Interviewer: What is the target, and what are the two starting sequences?

Designer: It is the N-terminal domain of a zona occludens toxin-like protein from Eubacteriaceae, possibly one domain of a longer chain. The binder is a nanobody, numbered straight along the chain shown.

Target: MISLICGENGTGKTKKIIEFANNALKTSKGQIVFIDIRGNSFSNLNREIRFINVKEFSVKGREKFLGFIKGLVAENYDIDKIYVDNLLDITNSTIYDLELIFQDLKEIEDKYQVHFVFSINCNREYLRDFIEENIVSII

Starting nanobody: QVQLVESGGGLVRTGGSLRLSCAASGSTLGILATKWYRQAPGLQREWIATITNDGSTNYASSVEGRFTGSRENEETVYLYLNNLEPEDTAVYYCEVVDLYDLSSYWGQGTQVTVSS

Backbone model:
Amino acid sequence: MISLICGENGTGKTKKIIEFANNALKTSKGQIVFIDIRGNSFSNLNREIRFINVKEFSVKGREKFLGFIKGLVAENYDIDKIYVDNLLDITNSTIYDLELIFQDLKEIEDKYQVHFVFSINCNREYLRDFIEENIVSII
Amino acid sequence: QVQLVESGGGLVRTGGSLRLSCAASGSTLGILATKWYRQAPGLQREWIATITNDGSTNYASSVEGRFTGSRENEETVYLYLNNLEPEDTAVYYCEVVDLYDLSSYWGQGTQVTVSS
């Protein structure tokens, strides 16, 4: 249920994940949350989407990000989908760390019944199969 | 509600080719991606290909260069299996990912058997 949008910087992956978040309002049974670290997504998001810039809370790195997500979903049971732009930047991680990050996030998905959608900066020629099988869009 | 039907499986000799199809029906058609998987007896299900709604494709390393996916229309995707080997023997499944809520729908599978 983790969904990846994969692309290099400057290929439009931020625009694509914003488009998916706005479209999700049509079918969502709960709240849509959009998380970034750069803060430039807010003006393009539908006002019904809860926007969070994690830089304002000094959330960077895997453990802080996971703690933030756990706090968010524990407080708000109405969250249906969580979109995260530039996951590797927020978690201060490389593409090689994604398997461990996904293990932790899958447990959160199962427990709280939320769906994660992530954008990552990636070189599509060298992706491993475990990354590629979660990809739903390549930019 | 989306219903998926895989077809085109069968028995083929080593080196042969098949065309599988994944047809979606009974839905409002917002399809983001169609994915192909296979499961050989006693093994875990293996992802093999993704075809997105814009026609872009990516493949598992195990099949790249031999298998080719294409989207015929919003409802139907093909997977061309070329240069088949006995190790390609499996039940082949398609999964459709909804464009809006990213829900998954699965077919029942189609058997591919490659003989020596």
């Amino acid at each position: 249920m983790i969904s990846l949008i994969c692309g290099e910087n400057g290929t439009g992956k931020t625009k694509k994940i914003i488009e998916f978040a706005n479209n999700a309002l049509k079918t969502s049974k709960g709240q849509i949350v959009f998380i970034d670290i750069r803060g430039n997504s807010f003006s393009n998001l539908n006002r019904e989407i809860r926007f969070i810039n994690v830089k304002e809370f000094s959330v960077k790195g895997r453990e802080k990000f996971l703690g933030f997500i756990k706090g968010l979903v524990a407080e708000n049971y109405d969250i249906d989908k969580i979109y995260v732009d530039n996951l590797l930047d927020i978690t201060n991680s490389t593409i090689y760390d994604l398997e461990l990050i996904f293990q932790d996030l899958k447990e959160i998905e199962d427990k709280y019944q939320v769906h994660f959608v992530f954008s990552i900066n990636c070189n599509r020629e060298y992706l491993r199969d475990f990354i590629e099988e979660n990809i739903v869009s390549i930019i | 509600q989306v219903q998926l039907v895989e077809s085109g499986g069968g028995l083929v000799r080593t080196g042969g080719s098949l065309r599988l199809s994944c047809a979606a029906s009974g839905s409002t058609l917002g399809i983001l991606a169609t994915k192909w998987y296979r499961q050989a007896p006693g093994l875990q299900r293996e992802w093999i290909a993704t075809i997105t709604n814009d026609g872009s494709t990516n493949y598992a390393s195990s099949v790249e260069g031999r298998f080719t996916g294409s989207r015929e229309n919003e409802e139907t995707v093909y997977l061309y299996l070329n240069n088949l080997e006995p190790e390609d023997t499996a039940v082949y499944y398609c999964e459709v990912v909804d464009l809006y809520d990213l829900s998954s729908y699965w077919g029942q599978g189609t058997q591919v058997t490659v003989s020596s």

Interviewer: What does the site look like?

Designer: Two target helices supply most of it: one runs from Glu19 to Thr27, the other carries Asp129, Glu132 and Glu133. Beside them lie strand residues Lys81 and Val117, loop residue Arg124, and a greasy tail with Ile135, Val136 and Ile138. So the surface mixes acidic patches, a few basic residues and exposed hydrophobics.

In the starting nanobody, CDR1 places Leu32 on the target's Val136, and Lys35 hydrogen-bonds to the backbone of its Glu133. In CDR2, Asn58 hydrogen-bonds to the target's Glu132. In CDR3, Tyr100 rests on its Asn23 and Leu102 on its Val117. Framework residues Trp47 and Ser61 reach the acidic helix.

Interviewer: Has any of this been measured?

Designer: No. The structures are computed, and every verdict on binding is a prediction drawn from the modelled interface.

Interviewer: The first mutant combines p.Thr52Glu and p.Thr57Val in CDR2 with p.Tyr100Ser in CDR3. How does it fare?

Designer: It is less likely to bind, by the model, so the template stays as it is. Thr52 had no lasting contact, Thr57 only brushed the target's Arg124, and Tyr100 lay against its Asn23. The mutant has no reliable modelled placement, so its new contacts can't be read. Losing the large aromatic ring at 100 may contribute, but three substitutions came together and none can be singled out.

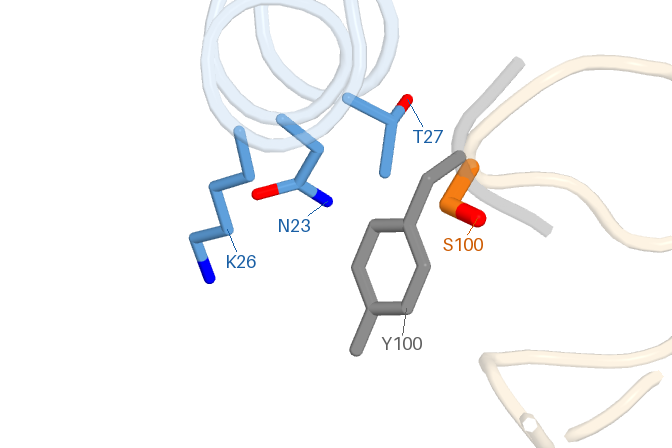
p.Tyr100Ser near the target's Asn23, Lys26 and Thr27 (blue), with the old side chain in gray and the new one in orange. In every panel, a dashed line is a polar contact in that particular model; the discussion ignores those that don't recur across predictions.

Interviewer: Next is p.Asp101Glu, a single substitution in CDR3. What happens?

Designer: The modelled interaction gets weaker, and the template is kept. Asp101 made only light contact with the target's Thr27, Lys81 and His115. Glutamate keeps the negative charge but is longer, and the model no longer finds a dependable pose. The extra length may be hard to fit here.

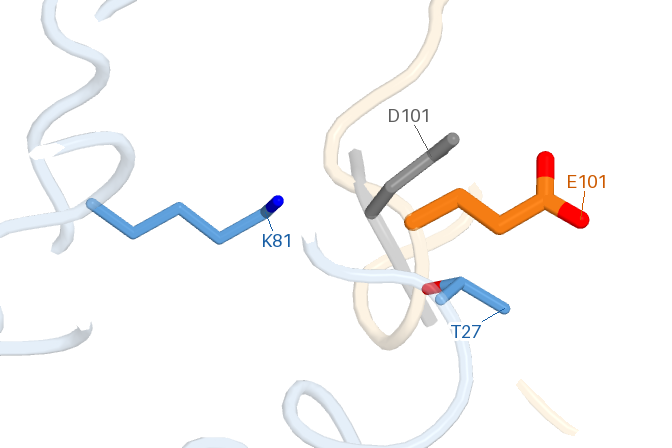
p.Asp101Glu beside the target's Thr27 and Lys81.

Interviewer: Now three CDR3 substitutions at once: p.Asp98Glu, p.Asp101Ser and p.Ser103Lys. What does the model say?

Designer: The predicted effect is strongly positive, and this mutant becomes the template. Ser101 now sits against the target's Thr27, and its backbone hydrogen-bonds to Lys81. Tyr100 gains a hydrogen bond to the target's Glu19, while Leu102 leaves Val117. Residues 98 and 103 have no steady contact before or after. A small, uncharged residue at 101 may suit this spot, but the trio can't be separated.

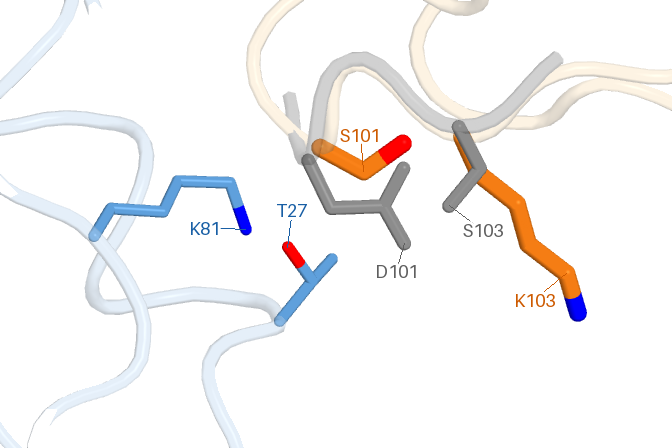
p.Asp101Ser and p.Ser103Lys, with the target's Thr27 and Lys81.

Interviewer: What if only position 101 goes back, as p.Ser101Asp?

Designer: That is predicted to be damaging, though not drastically, and serine stays in the template. The backbone hydrogen bond to the target's Lys81 survives, but the packing on Thr27 goes. Leu102 moves off Lys81 onto the target's Phe20 and Val117. So with Glu98 and Lys103 in place, serine is favored over aspartate, perhaps because it is smaller and uncharged.

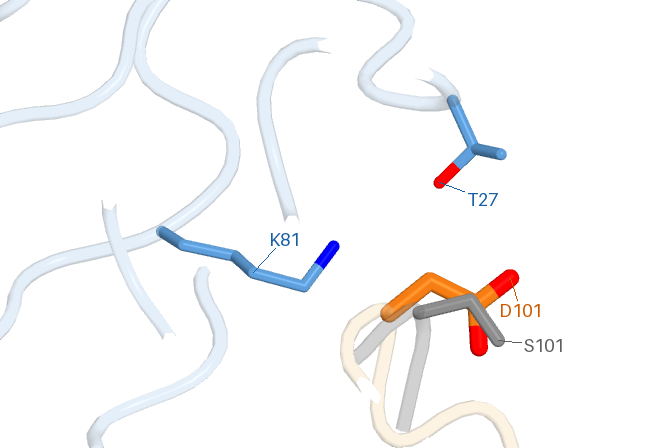
p.Ser101Asp on its own, near the target's Thr27 and Lys81.

Interviewer: The same p.Ser101Asp returns, this time with p.Thr52Gln and p.Thr57Val. Does the company matter?

Designer: This mutant is predicted to be tolerated, about level with the template, which is retained. Gln52 now packs on the target's Ser137 and Ile138 and hydrogen-bonds to the backbone of Ile138, where Thr52 had only grazed Val136. Against that, residue 57 loses its backbone hydrogen bond to Arg124, and Asn58 loses contacts with Glu132. The longer side chain at 52 may offset the cost of Asp101, but p.Thr57Val came along too, so that stays a guess.

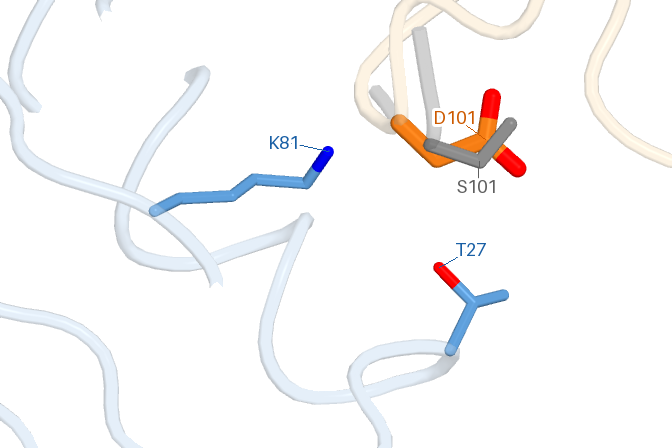
p.Ser101Asp from the triple mutant, with the target's Thr27 and Lys81.

Interviewer: p.Tyr100Met swaps one large side chain for another. What is the outcome?

Designer: The modelled interaction gets much weaker, so Tyr100 remains. Tyrosine hydrogen-bonds to the target's Glu19 and packs on Glu19, Phe20 and Asn23. With methionine, no trustworthy pose emerges. Methionine is greasy but has neither the ring nor the hydroxyl, and this spot probably uses both.

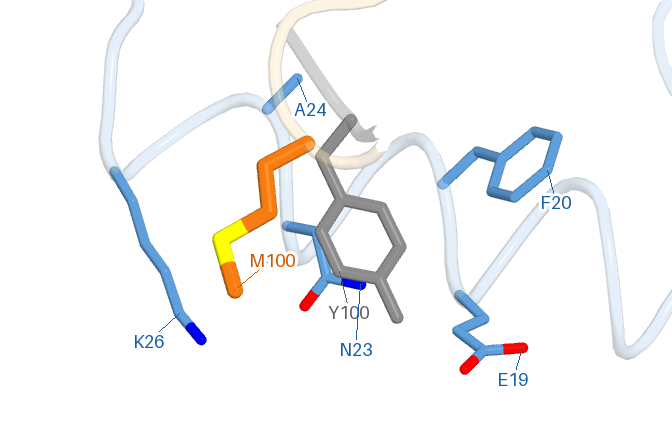
p.Tyr100Met facing the target's Glu19, Phe20, Asn23, Ala24 and Lys26.

Interviewer: And an aromatic next door, p.Ser101Tyr?

Designer: It is far less likely to bind, by the model, and the template is unchanged. Ser101 had packed on the target's Thr27 and held Lys81 through its backbone, whereas the mutant has no clear modelled position. The likeliest reason is bulk: tyrosine is much larger than serine.

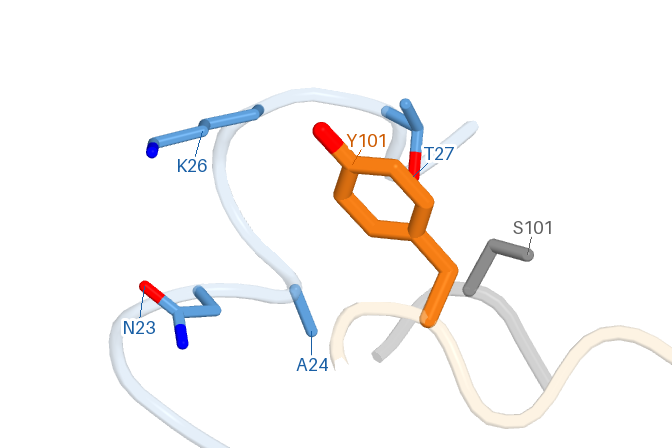
p.Ser101Tyr among the target's Asn23, Ala24, Lys26 and Thr27.

Interviewer: Another triple mutant: p.Ser56Pro and p.Asn58Asp in CDR2, p.Leu102Pro in CDR3. How does it do?

Designer: Badly: the predicted effect is strongly negative, and none of the three is carried forward. Ser56 had only skimmed the target's Ile138, but Asn58 hydrogen-bonded to Glu132, side chain and backbone, and Leu102 packed on Lys81. No firm pose is left to compare. A negative Asp58 would probably be repelled by the target's Glu132, though the two prolines could be just as responsible.

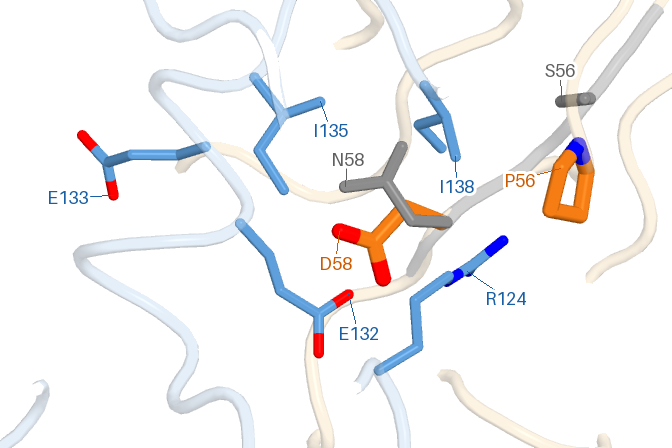
p.Asn58Asp and p.Ser56Pro laid onto the earlier design's pose, near the target's Arg124, Glu132, Glu133, Ile135 and Ile138.

Interviewer: p.Thr52Leu puts a greasy side chain in CDR2. What does that do?

Designer: It is predicted to be advantageous, a plain gain, and Leu52 enters the template. Thr52 had little more than a loose touch on the target's Val136. Leu52 packs on Val136, Ser137 and Ile138. A nonpolar side chain plausibly suits this mostly nonpolar tail.

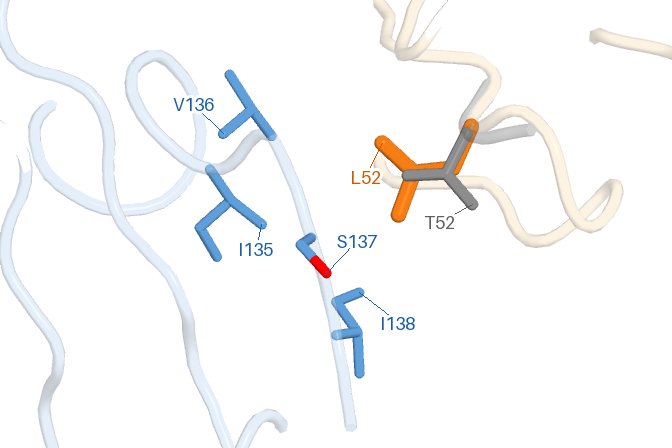
p.Thr52Leu against the target's Ile135, Val136, Ser137 and Ile138.

Interviewer: Back to CDR3 for p.Ser101Glu. Better or worse?

Designer: Much weaker, according to the model, so Ser101 stays. Yet Glu101 looks busy: it keeps the backbone hydrogen bond to the target's Lys81 and adds a hydrogen bond and packing on Thr27. Elsewhere, Asn58 loses its hydrogen bond to the backbone of Glu132, and Leu102 trades Lys81 for Val117. Those losses hardly account for so large a drop, though a long, charged side chain may again be a poor fit.

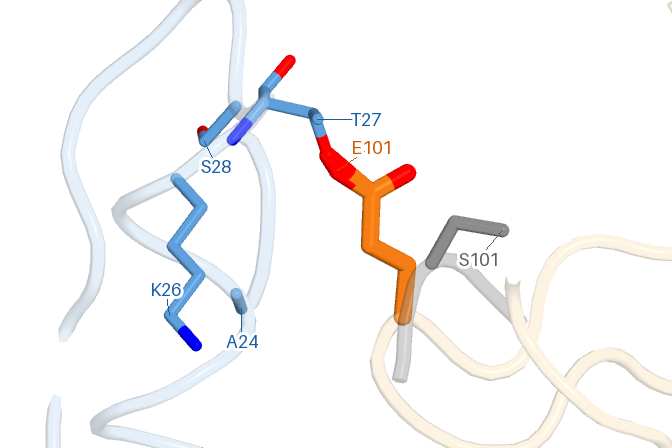
p.Ser101Glu near the target's Ala24, Lys26, Thr27 and Ser28.

Interviewer: This mutant carries p.Leu32Ile and p.Lys35Pro in CDR1, plus p.Tyr100His in CDR3. What is predicted?

Designer: A severe loss of binding, and the template holds. Leu32 had packed on the target's Phe20 and Val136, Lys35 had hydrogen-bonded to the backbone of Glu133, and Tyr100 had gripped Glu19. The mutant has no pose worth reading. Proline can't replace lysine's hydrogen-bonding side chain, which may hurt, but the three changes can't be told apart.

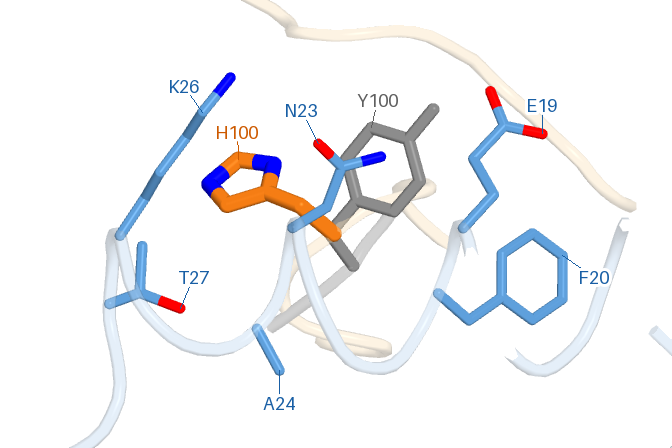
p.Tyr100His with the target's Glu19, Phe20, Asn23, Ala24, Lys26 and Thr27.

Interviewer: p.Asn53Asp and p.Asn58Leu in CDR2 now join p.Tyr100Gln in CDR3. Where does that land?

Designer: Roughly level with the template, which is kept; the set is predicted to be tolerated. Residue 53 has no steady contact either way. Leu58 gives up the hydrogen bonds to the target's Glu132 and packs on Ile135 and Ile138 instead. Gln100 loses tyrosine's hold on Glu19 and Phe20, keeping only faint contacts. A gain at 58 could be hiding a loss at 100, but this mutant alone can't show it.

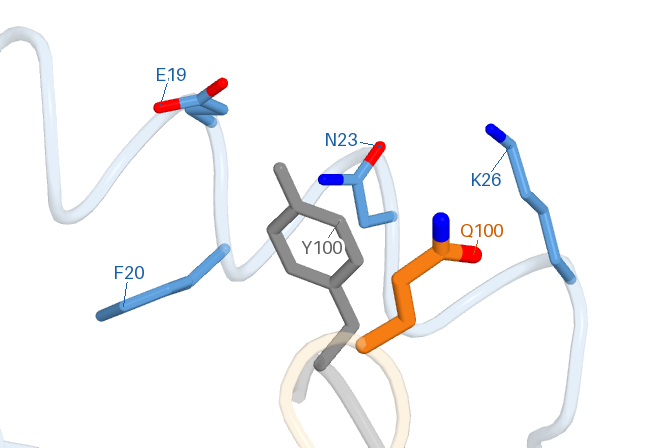
p.Tyr100Gln beside the target's Glu19, Phe20, Asn23 and Lys26.

Interviewer: p.Ser101Asn is uncharged and fairly small. Is it accepted?

Designer: It is predicted to be damaging, to a moderate degree, and serine stays. The backbone hydrogen bond to the target's Lys81 is intact, but Leu102 no longer packs on that lysine. Asparagine is still larger than serine, so size may matter here as well as charge.

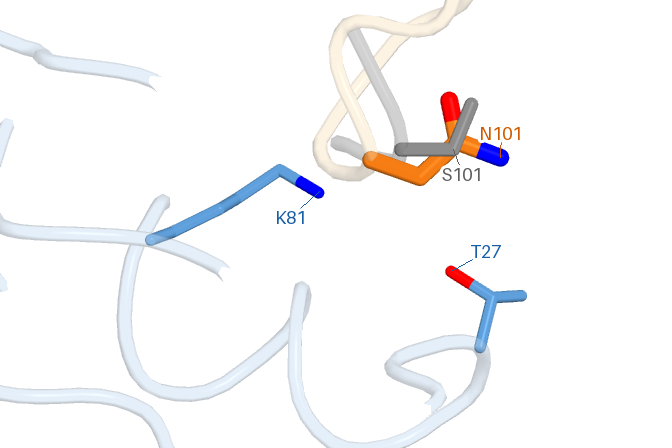
p.Ser101Asn near the target's Thr27 and Lys81.

Interviewer: What about a charge in CDR2, p.Leu52Glu?

Designer: The modelled interaction gets far weaker, so Leu52 stays. Glu52 does form a salt bridge with the target's Arg124, but it gives up the packing on Val136, Ser137 and Ile138. The whole pose shifts, and Lys35 swaps the backbone of Glu133 for Ser137. One salt bridge probably doesn't repay the lost nonpolar contact.

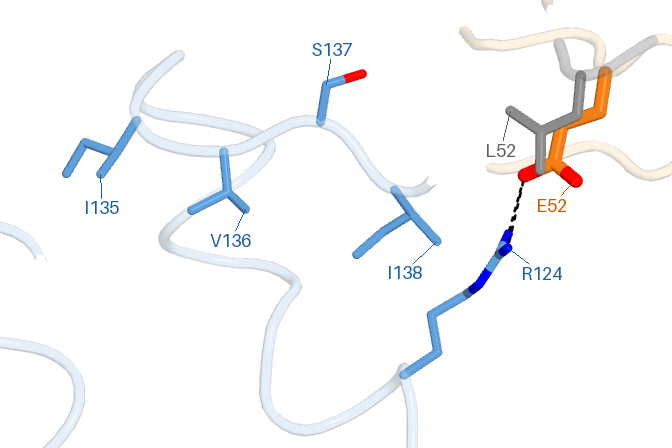
p.Leu52Glu with the target's Arg124, Ile135, Val136, Ser137 and Ile138.

Interviewer: And p.Asn58Leu by itself?

Designer: It is more likely to bind, by the model, a plain improvement, and Leu58 joins the template. Asn58's hydrogen bonds to the target's Glu132 disappear, and Leu58 packs on Ile135 and Ile138. Greasy contact seems to be worth more here than those polar bonds.

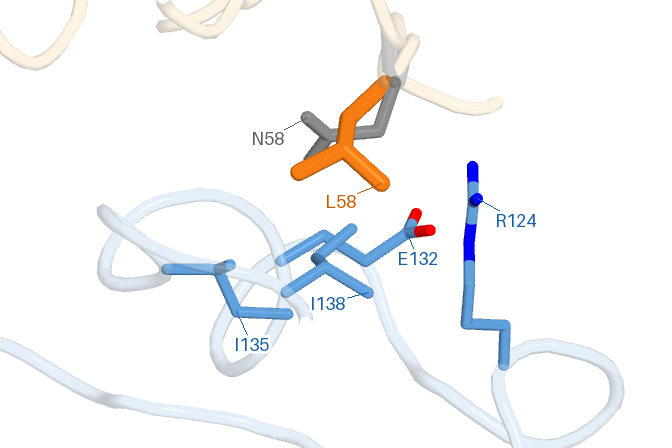
p.Asn58Leu near the target's Arg124, Glu132, Ile135 and Ile138.

Interviewer: So which design ends up best?

Designer: This last one, predicted to bind far more strongly than the start. It carries p.Thr52Leu, p.Asn58Leu, p.Asp98Glu, p.Asp101Ser and p.Ser103Lys.

Final nanobody: QVQLVESGGGLVRTGGSLRLSCAASGSTLGILATKWYRQAPGLQREWIATILNDGSTLYASSVEGRFTGSRENEETVYLYLNNLEPEDTAVYYCEVVELYSLKSYWGQGTQVTVSS

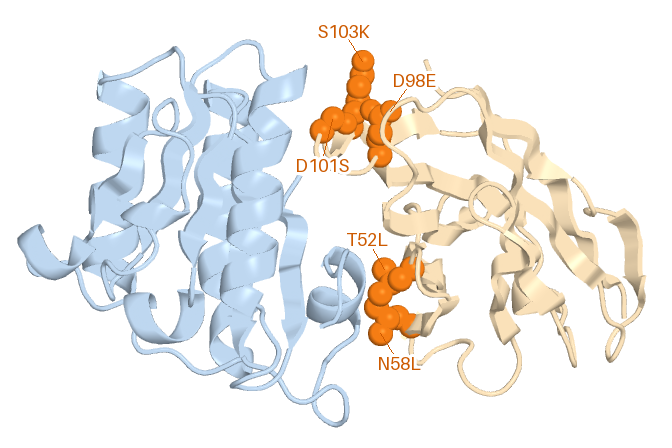
The whole final complex, with the target in pale blue, the nanobody in pale orange and the side chains that differ from the start as orange spheres.

Interviewer: What does this target want from a binder?

Designer: The predictions favor greasy side chains in CDR2 facing the target's tail: leucine at 52 and 58, over Ile135, Val136 and Ile138. A glutamate at 52 is best avoided, even though it can pair with Arg124.

In CDR3, they favor tyrosine at 100, which meets the target's Glu19, Phe20 and Asn23. Methionine fails there on its own; serine, histidine and glutamine were seen only in combinations. Position 101 favors small, uncharged serine, its backbone bonded to Lys81. Aspartate, asparagine, glutamate and tyrosine all do worse there when tried alone.

Leu32, Lys35 and Leu102 also make contacts worth keeping, but they changed only within groups, so the case for them is weaker. Trp47 and Ser61 touch the acidic helix and were never varied. Glu98 and Lys103 arrived with Ser101 and make no steady contact, so their share of that gain is unknown.